Side-chain choices in a minibinder against TsaB

A protein surface that mixes exposed backbone, hydrophobic side chains and charged groups poses a problem of balance: a partner must fit it closely while compensating for the water it strips from polar atoms. The largely helical site considered here is such a surface. It belongs to TsaB from Pseudomonadota, the dimerization subunit of the tRNA threonylcarbamoyltransferase complex.

Target sequence: MLGFDTSGGWVAAAVVLDGRVRAQRQVAMPRGQGEALLPLLTEVLGDAGRDWADLTAIGVGTGPGNFTGIRISVATARGLALGLGIPAIGVDSFDAMALDGPMAPVVVPALRGQVWVRAPGMAPFLTDAPPTQAIGAGHIDPAHPLAVAIARIASVRRHRPQPRPAPTYLRDADAAPPSEAPPALLD

Starting minibinder, 87 residues: MKLYAFLGNRVLVYVRDADTGEILAAYVFEFDSEADAKEFVRKQEAAQAAGLDTSTSYGVPIKKAMEVDVLDDPPEYKVVDPEDALR

Folding the sequences together gives this model.
Amino acid sequence: MLGFDTSGGWVAAAVVLDGRVRAQRQVAMPRGQGEALLPLLTEVLGDAGRDWADLTAIGVGTGPGNFTGIRISVATARGLALGLGIPAIGVDSFDAMALDGPMAPVVVPALRGQVWVRAPGMAPFLTDAPPTQAIGAGHIDPAHPLAVAIARIASVRRHRPQPRPAPTYLRDADAAPPSEAPPALLD
Amino acid sequence: MKLYAFLGNRVLVYVRDADTGEILAAYVFEFDSEADAKEFVRKQEAAQAAGLDTSTSYGVPIKKAMEVDVLDDPPEYKVVDPEDALR
């Protein structure tokens, strides 16, 4: 299973075979993920002793996170899936960060100093006052590197029908108002 | 600027804005053989490195071109004219 994500300031990729991480890389970069993604995927496959033709499915991060970054990953996964004739499986940042971790909320950065929070069994919500007993944001570290978690979850999900990967869209009513959007629309 | 991935007798091509890095379009081109796919990419990369036009196949026939939906979730792809996709 190949898993990858560009939802933040990085390019992350992993190959997991037989429950073992065969190769992985995460490269911090504030921009340039679009140029770096395909070459990095090719390198990680090569490090794992694999080729594009060896893949039977792809796992991809769907956010939430940086919108342009999520678009890069999702578009790449959809193109690879079409070109290889294999399924692509979406995995959101909440599920990936929570994998094999404690029963705790997951925190994903949002705009203007806010964060998305998903408590176990609940819908995500936006806040500027995140819980301190949470996975992410410098509190509890996720149990796995992001791309490894994506590959592991996708390896399980591939055995059932899955929708095409799409960016994780959260309700606008749960988002911070952009630059003082009219509150009367929400009030 | 265009980036390529070999997928047997198919090639994933995506076009990026050189300034922003944003993906403007993505296509899967199908060829009659893996050899034709390799020749197509070789010619495209050579042209790009030389600052030449990449909107032509340089004589390599493209059997099928499929535009990939990069944002929304309607049909997985649509068949397009290869010459339009190269633009």
């Amino acid at each position: 299973m190949l898993g990858f994500d560009t939802s933040g300031g990085w390019v992350a990729a992993a190959v997991v075979l037989d429950g073992r991480v065969r190769a992985q890389r995460q490269v911090a970069m504030p921009r340039g993920q679009g140029e770096a993604l395909l070459p990095l995927l090719t390198e990680v496959l090569g490090d794992a002793g694999r080729d594009w033709a060896d893949l039977t499915a792809i796992g991809v991060g769907t956010g939430p996170g940086n919108f342009t970054g999520i678009r890069i990953s999702v578009a790449t996964a959809r193109g690879l899936a079409l070109g290889l004739g294999i399924p692509a499986i979406g995995v959101d940042s909440f599920d990936a960060m929570a994998l094999d971790g404690p029963m705790a909320p997951v925190v994903v950065p949002a705009l203007r100093g806010q964060v998305w929070v998903r408590a176990p069994g609940m819908a995500p919500f936006l806040t500027d006052a995140p819980p301190t007993q949470a996975i992410g944001a410098g509190h509890i570290d996720p149990a796995h590197p992001l791309a490894v978690a994506i590959a592991r979850i996708a390896s399980v999900r591939r055995h059932r029908p899955q929708p095409r990967p799409a960016p994780t869209y959260l309700r606008d009513a749960d988002a911070a108002p952009p630059s003082e959007a009219p509150p009367a629309l929400l009030d | 600027m265009k980036l390529y991935a070999f997928l047997g007798n198919r090639v994933l091509v995506y076009v990026r804005d050189a300034d922003t890095g944003e993906i403007l379009a993505a296509y899967v081109f199908e060829f009659d053989s893996e050899a034709d796919a390799k020749e197509f990419v070789r010619k495209q990369e050579a042209a790009q490195a030389a600052g030449l036009d990449t909107s032509t196949s340089y004589g390599v026939p493209i059997k099928k071109a499929m535009e990939v939906d990069v944002l929304d979730d309607p049909p997985e792809y649509k068949v397009v004219d290869p010459e339009d996709a190269l633009r």

All structures and outcomes described here are computational predictions rather than laboratory measurements. Every substitution is in the binder, and each mutant is compared with the reference, the best design up to that point.

The first mutant carries L7Q in strand 1. The starting design cannot be placed reliably on the target, so Leu7 has no assignable partners. Predicted affinity decreases. The mutant's placement is also uncertain, leaving the loss of a hydrophobic side chain as only a possible explanation.

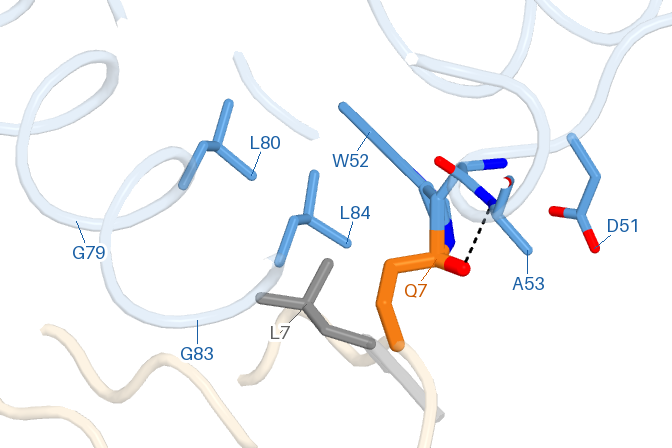
L7Q, with the old side chain in gray, the new one in orange, and target residues including Trp52, Leu80, Gly83 and Leu84 in blue. Each close-up shows one of several predicted models, with close polar atoms joined by dashes; the text counts only contacts that most of the models share.

P74G replaces a loop proline whose partners are likewise undefined. The substitution is predicted to be advantageous, and this mutant becomes the reference. The backbone of Gly74 hydrogen-bonds to target Arg164, suggesting that glycine permits a loop conformation that the proline ring restricts.

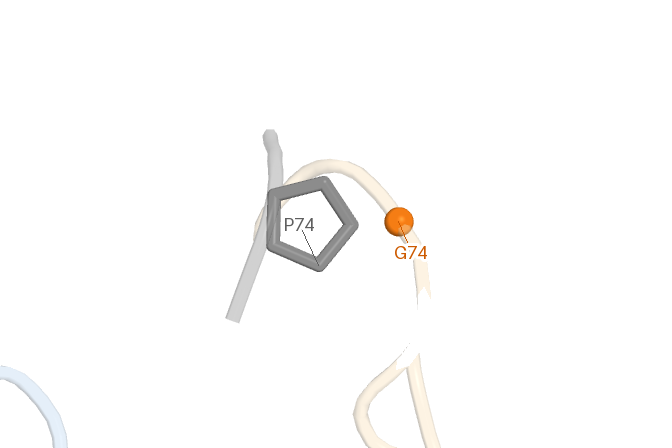
P74G, with no target residue near enough to be drawn.

R10G+E76V alters strand 2 and a loop. Binder Arg10 hydrogen-bonds to the backbone of target Leu82 and Gly83, while binder Glu76 grazes target Arg164. Predicted affinity decreases sharply, and the complex no longer has a reliable arrangement. Lost hydrogen bonds or a strand loosened by glycine could be responsible, although Val76 may also contribute.

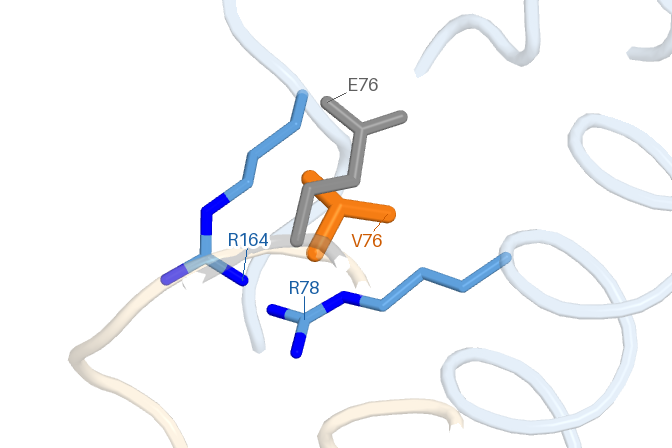
E76V with target Arg78 and Arg164.

In R16L, the outgoing strand 2 arginine lies against target Gly34 and Glu35 and forms a salt bridge with the latter. Predicted affinity increases greatly, and the substitution is kept. Leu16 covers the same residues. Nearby, target Arg71 gains a contact with binder Ile23 and loses its salt bridge to binder Glu22. Leucine probably covers this patch without the cost of desolvating a charge, a cost that salt bridges do not always repay.

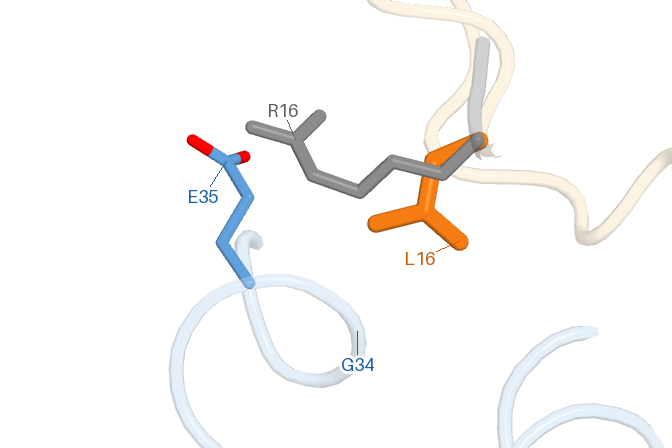
R16L with target Gly34 and Glu35.

I23V shortens a loop side chain that rests on target Arg71 and Ala75. This is predicted to be damaging. Val23 touches target Ile72 and Ala75 but not Arg71, which now hydrogen-bonds to the backbone of binder Val70. The extra reach of isoleucine appears to be useful.

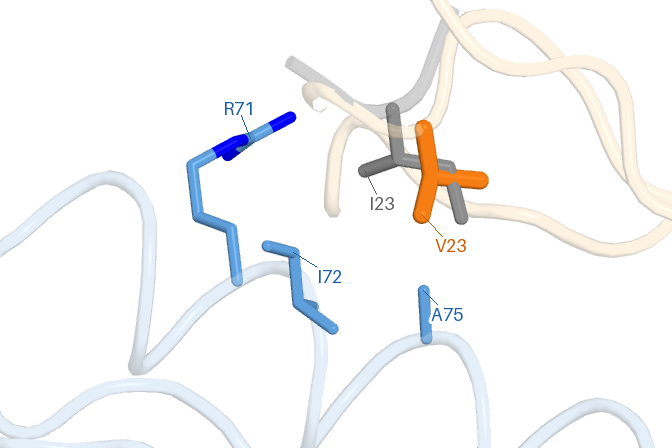
I23V with target Arg71, Ile72 and Ala75.

P75Y changes a loop residue whose backbone hydrogen-bonds to target Arg164. It is predicted to be tolerated, with no clear gain, so the reference stands. Tyr75 keeps the bond, although binder Gly74 loses its own. A contact made through the main chain may depend little on this side chain.

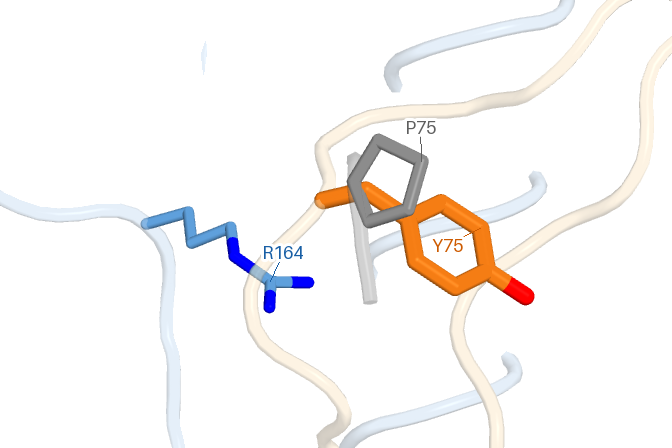
P75Y with target Arg164.

The next mutant is F6V+D69N. In strand 1, Phe6 makes only marginal contact with target Trp52. Loop residue Asp69 forms a salt bridge with target Arg164 and a backbone hydrogen bond to target Arg78. Predicted affinity increases, and both substitutions enter the reference. Val6 remains peripheral, and Asn69 keeps only the backbone bond. Binder Tyr14 now meets target Thr76, and binder Leu71 meets target Arg71 and Val74, while the losses include a salt bridge from binder Asp72 to target Arg78. Better packing may outweigh the lost ion pairs, but neither substitution can be credited alone.

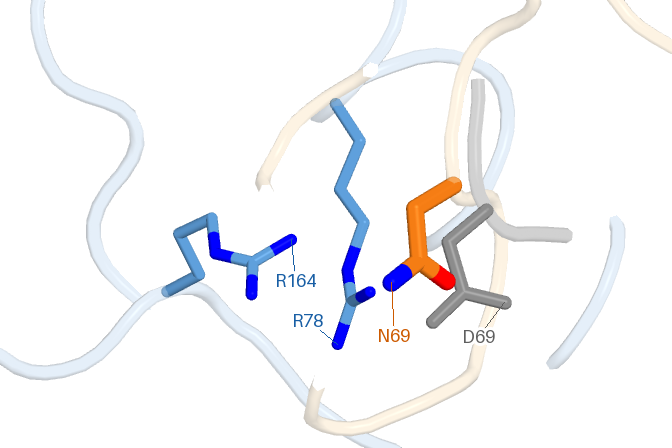
D69N with target Arg78 and Arg164.

Y4F+L71D changes Tyr4 in strand 1, which brushes target Leu38, and Leu71 in a loop, which nestles against target Arg71, Val74 and Pro167. Predicted affinity is essentially unchanged, and the pair is not adopted. Asp71 loses that packing but retains a backbone hydrogen bond to target Arg78. New contacts, including binder Glu22 with target Thr68 and binder Asp72 with target Tyr169, may compensate.

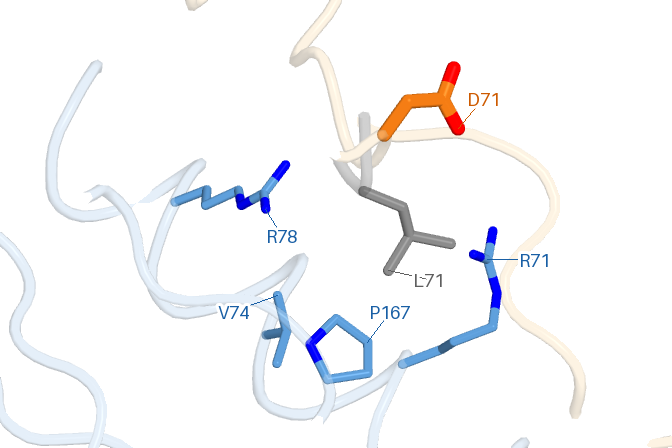
L71D with target Arg71, Val74, Arg78 and Pro167.

N69D+V70A affects adjacent loop residues: Asn69, bonded through its backbone to target Arg78, and Val70, which sits on target Ala75. The combination is predicted to be damaging. Asp69 forms salt bridges with target Arg78 and Arg164, and Ala70 still reaches target Ala75. However, binder Tyr14 parts from target Thr76, and binder Leu71 from target Arg78 and Pro167. The added ion pairs apparently fail to offset poorer packing, which either substitution could cause.

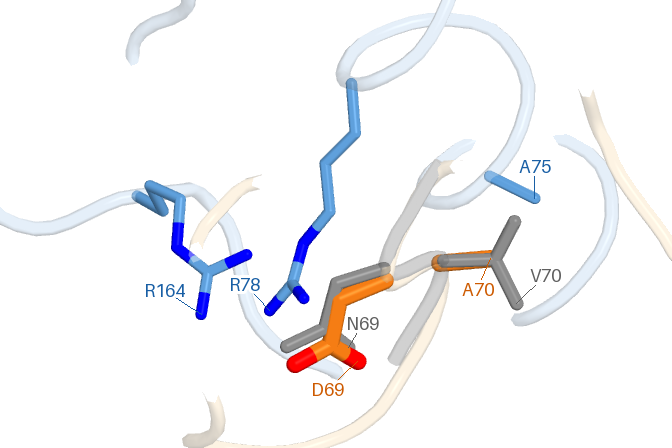
N69D+V70A with target Ala75, Arg78 and Arg164.

A5L+M66Y enlarges Ala5 in strand 1 and Met66 in strand 4, which contact target Leu38 and Leu82, respectively. A large decrease in predicted affinity follows. Both contacts persist, and Leu5 also reaches target Trp52, but binder Leu71 loses its packing against target Arg71, Val74 and Pro167. Extra bulk at either position may shift how the sheet sits on the helices.

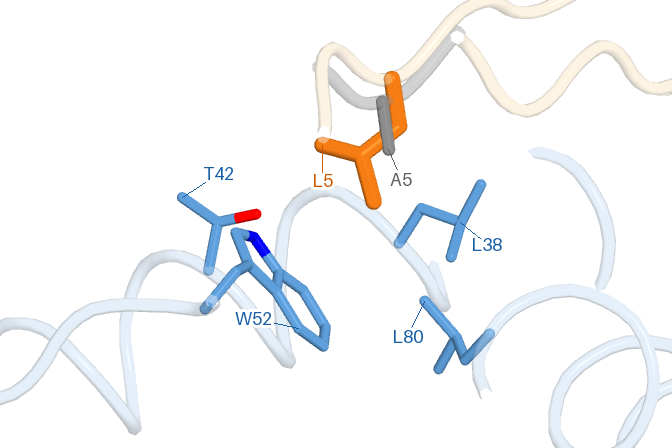
A5L with target Leu38, Thr42, Trp52 and Leu80.

In L3K+V70I, the original strand 1 leucine touches target Glu35, and the loop valine touches target Ala75. The pair is predicted to be advantageous and is carried forward. Lys3 lies along target Glu35 and Pro39 and hydrogen-bonds to the Glu35 backbone, while Ile70 stays on target Ala75. Binder Tyr14 and Ile23 gain packing, though binder Leu71 loses some. Lysine plausibly suits this spot by combining a nonpolar stem with a hydrogen-bonding tip, but its effect cannot be separated from that of Ile70.

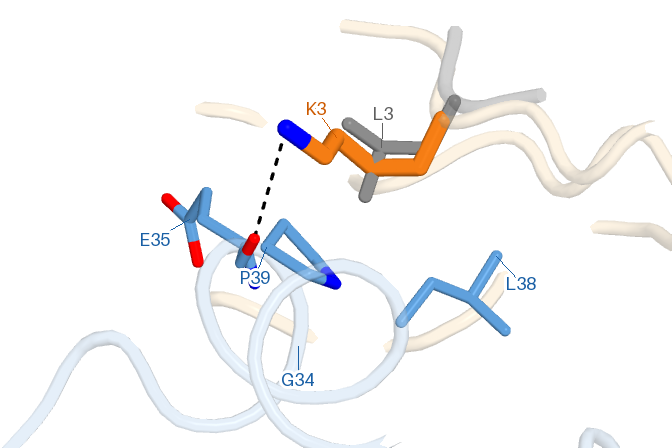
L3K with target Gly34, Glu35, Leu38 and Pro39.

Y14W+Y77I replaces two tyrosines. Tyr14 in strand 2 hydrogen-bonds to the backbone of target Gly34 and fits against target Leu38 and Thr76, while Tyr77 in strand 5 leans on target Leu82. The mutant is predicted to be severely damaging to binding. Trp14 bonds to target Thr76 instead of Gly34, Ile77 still meets target Leu82, and binder Lys3 loses its hydrogen bond. The larger indole may disturb the neighboring strand, although a cost from Ile77 cannot be excluded.

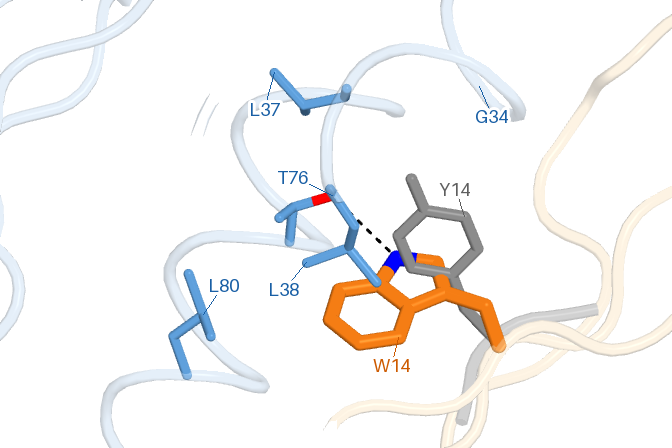
Y14W with target Gly34, Leu37, Leu38, Thr76 and Leu80.

D72Q removes the charge from a loop residue whose backbone bonds to target Arg78. Predicted affinity stays about level, and the reference keeps Asp72. Gln72 makes the same bond, so the charge seems dispensable.

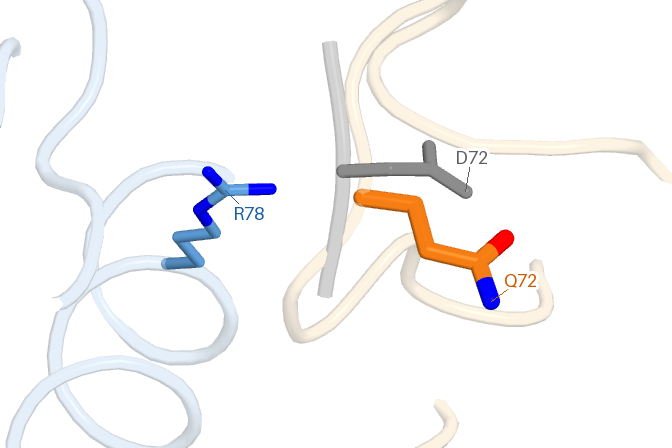
D72Q with target Arg78.

V28K+N69Y changes Val28 in strand 3, which covers target Leu82 and Gly83, and Asn69, with its backbone bond to target Arg78. Predicted affinity decreases steeply. Lys28 retains only target Gly83, and the Tyr69 backbone bonds to target Arg164 instead. Binder Lys3 and Arg10 both lose hydrogen bonds to the target backbone. A charge beside a leucine, a bulky ring in the loop, or both may unseat the binder.

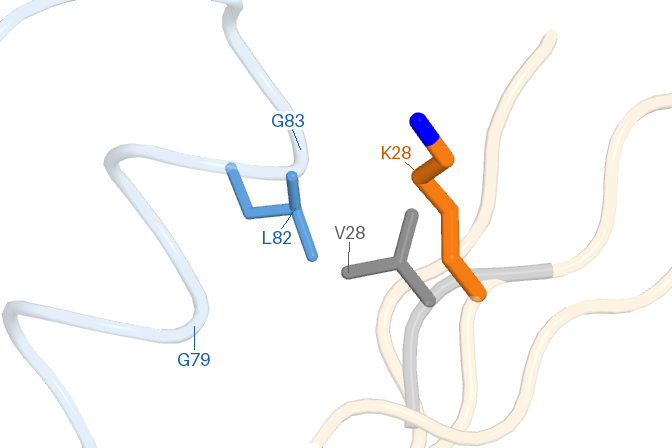
V28K with target Gly79, Leu82 and Gly83.

M1R+K3N alters strand 1, where Met1 rests on target Glu35 and Lys3 spans target Glu35 and Pro39. The substitutions are predicted to be damaging. Asn3 preserves the hydrogen bond to the target backbone but not the packing, and Arg1 only skims target Glu35. This suggests that the bond alone is insufficient without close side-chain contact.

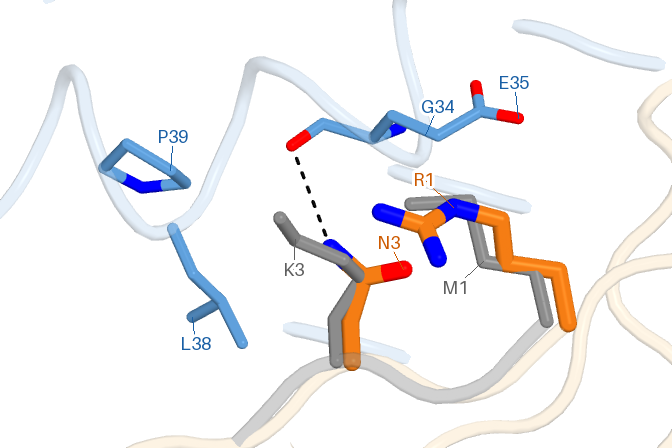
M1R+K3N with target Gly34, Glu35, Leu38 and Pro39.

The best design overall is L3K+F6V+R16L+D69N+V70I+P74G. Its predicted affinity is far above that of the start, and its interface is modelled with confidence.

Final sequence: MKKYAVLGNRVLVYVLDADTGEILAAYVFEFDSEADAKEFVRKQEAAQAAGLDTSTSYGVPIKKAMEVNILDDGPEYKVVDPEDALR

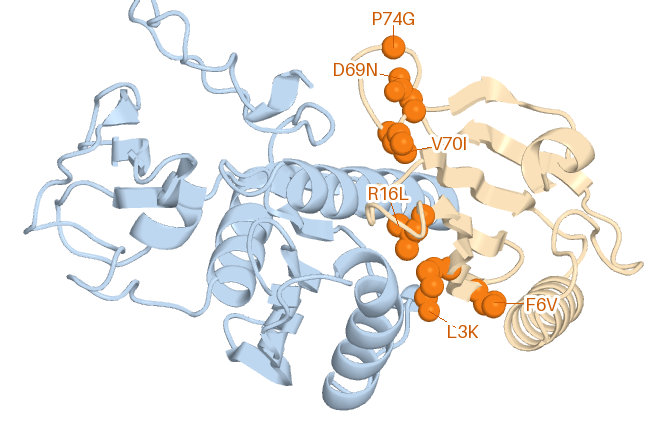
The final complex, with the target in pale blue, the binder in pale orange, and side chains that differ from the start as orange spheres.

Against this site, the predictions favor a sheet of well-fitted, mostly nonpolar side chains. Around target Gly34 and Glu35, the clearest preference is for leucine over arginine at binder position 16, accompanied by binder Met1 and by Lys3 and Tyr14, which combine packing with hydrogen bonds to the target backbone. Binder Ala5 offers a small group to target Leu38, and binder Ile23 and Ile70 cover target Ala75. Binder Leu7, Leu12, Val28, Met66 and Tyr77 supply hydrophobic surface along target Gly79 to Leu84, where binder Arg10 adds a hydrogen bond to the backbone.

Target Arg78 and Arg164 are engaged mainly by the backbone of the binder's loop, with glycine favored over proline at position 74, and extra salt bridges bring no dependable predicted benefit. The predictions disfavor making binder position 7 polar or shortening position 23. With less certainty, because the substitutions come in pairs, they also disfavor removing Arg10, charging position 28, and adding bulk at positions 5, 14, 66 or 69.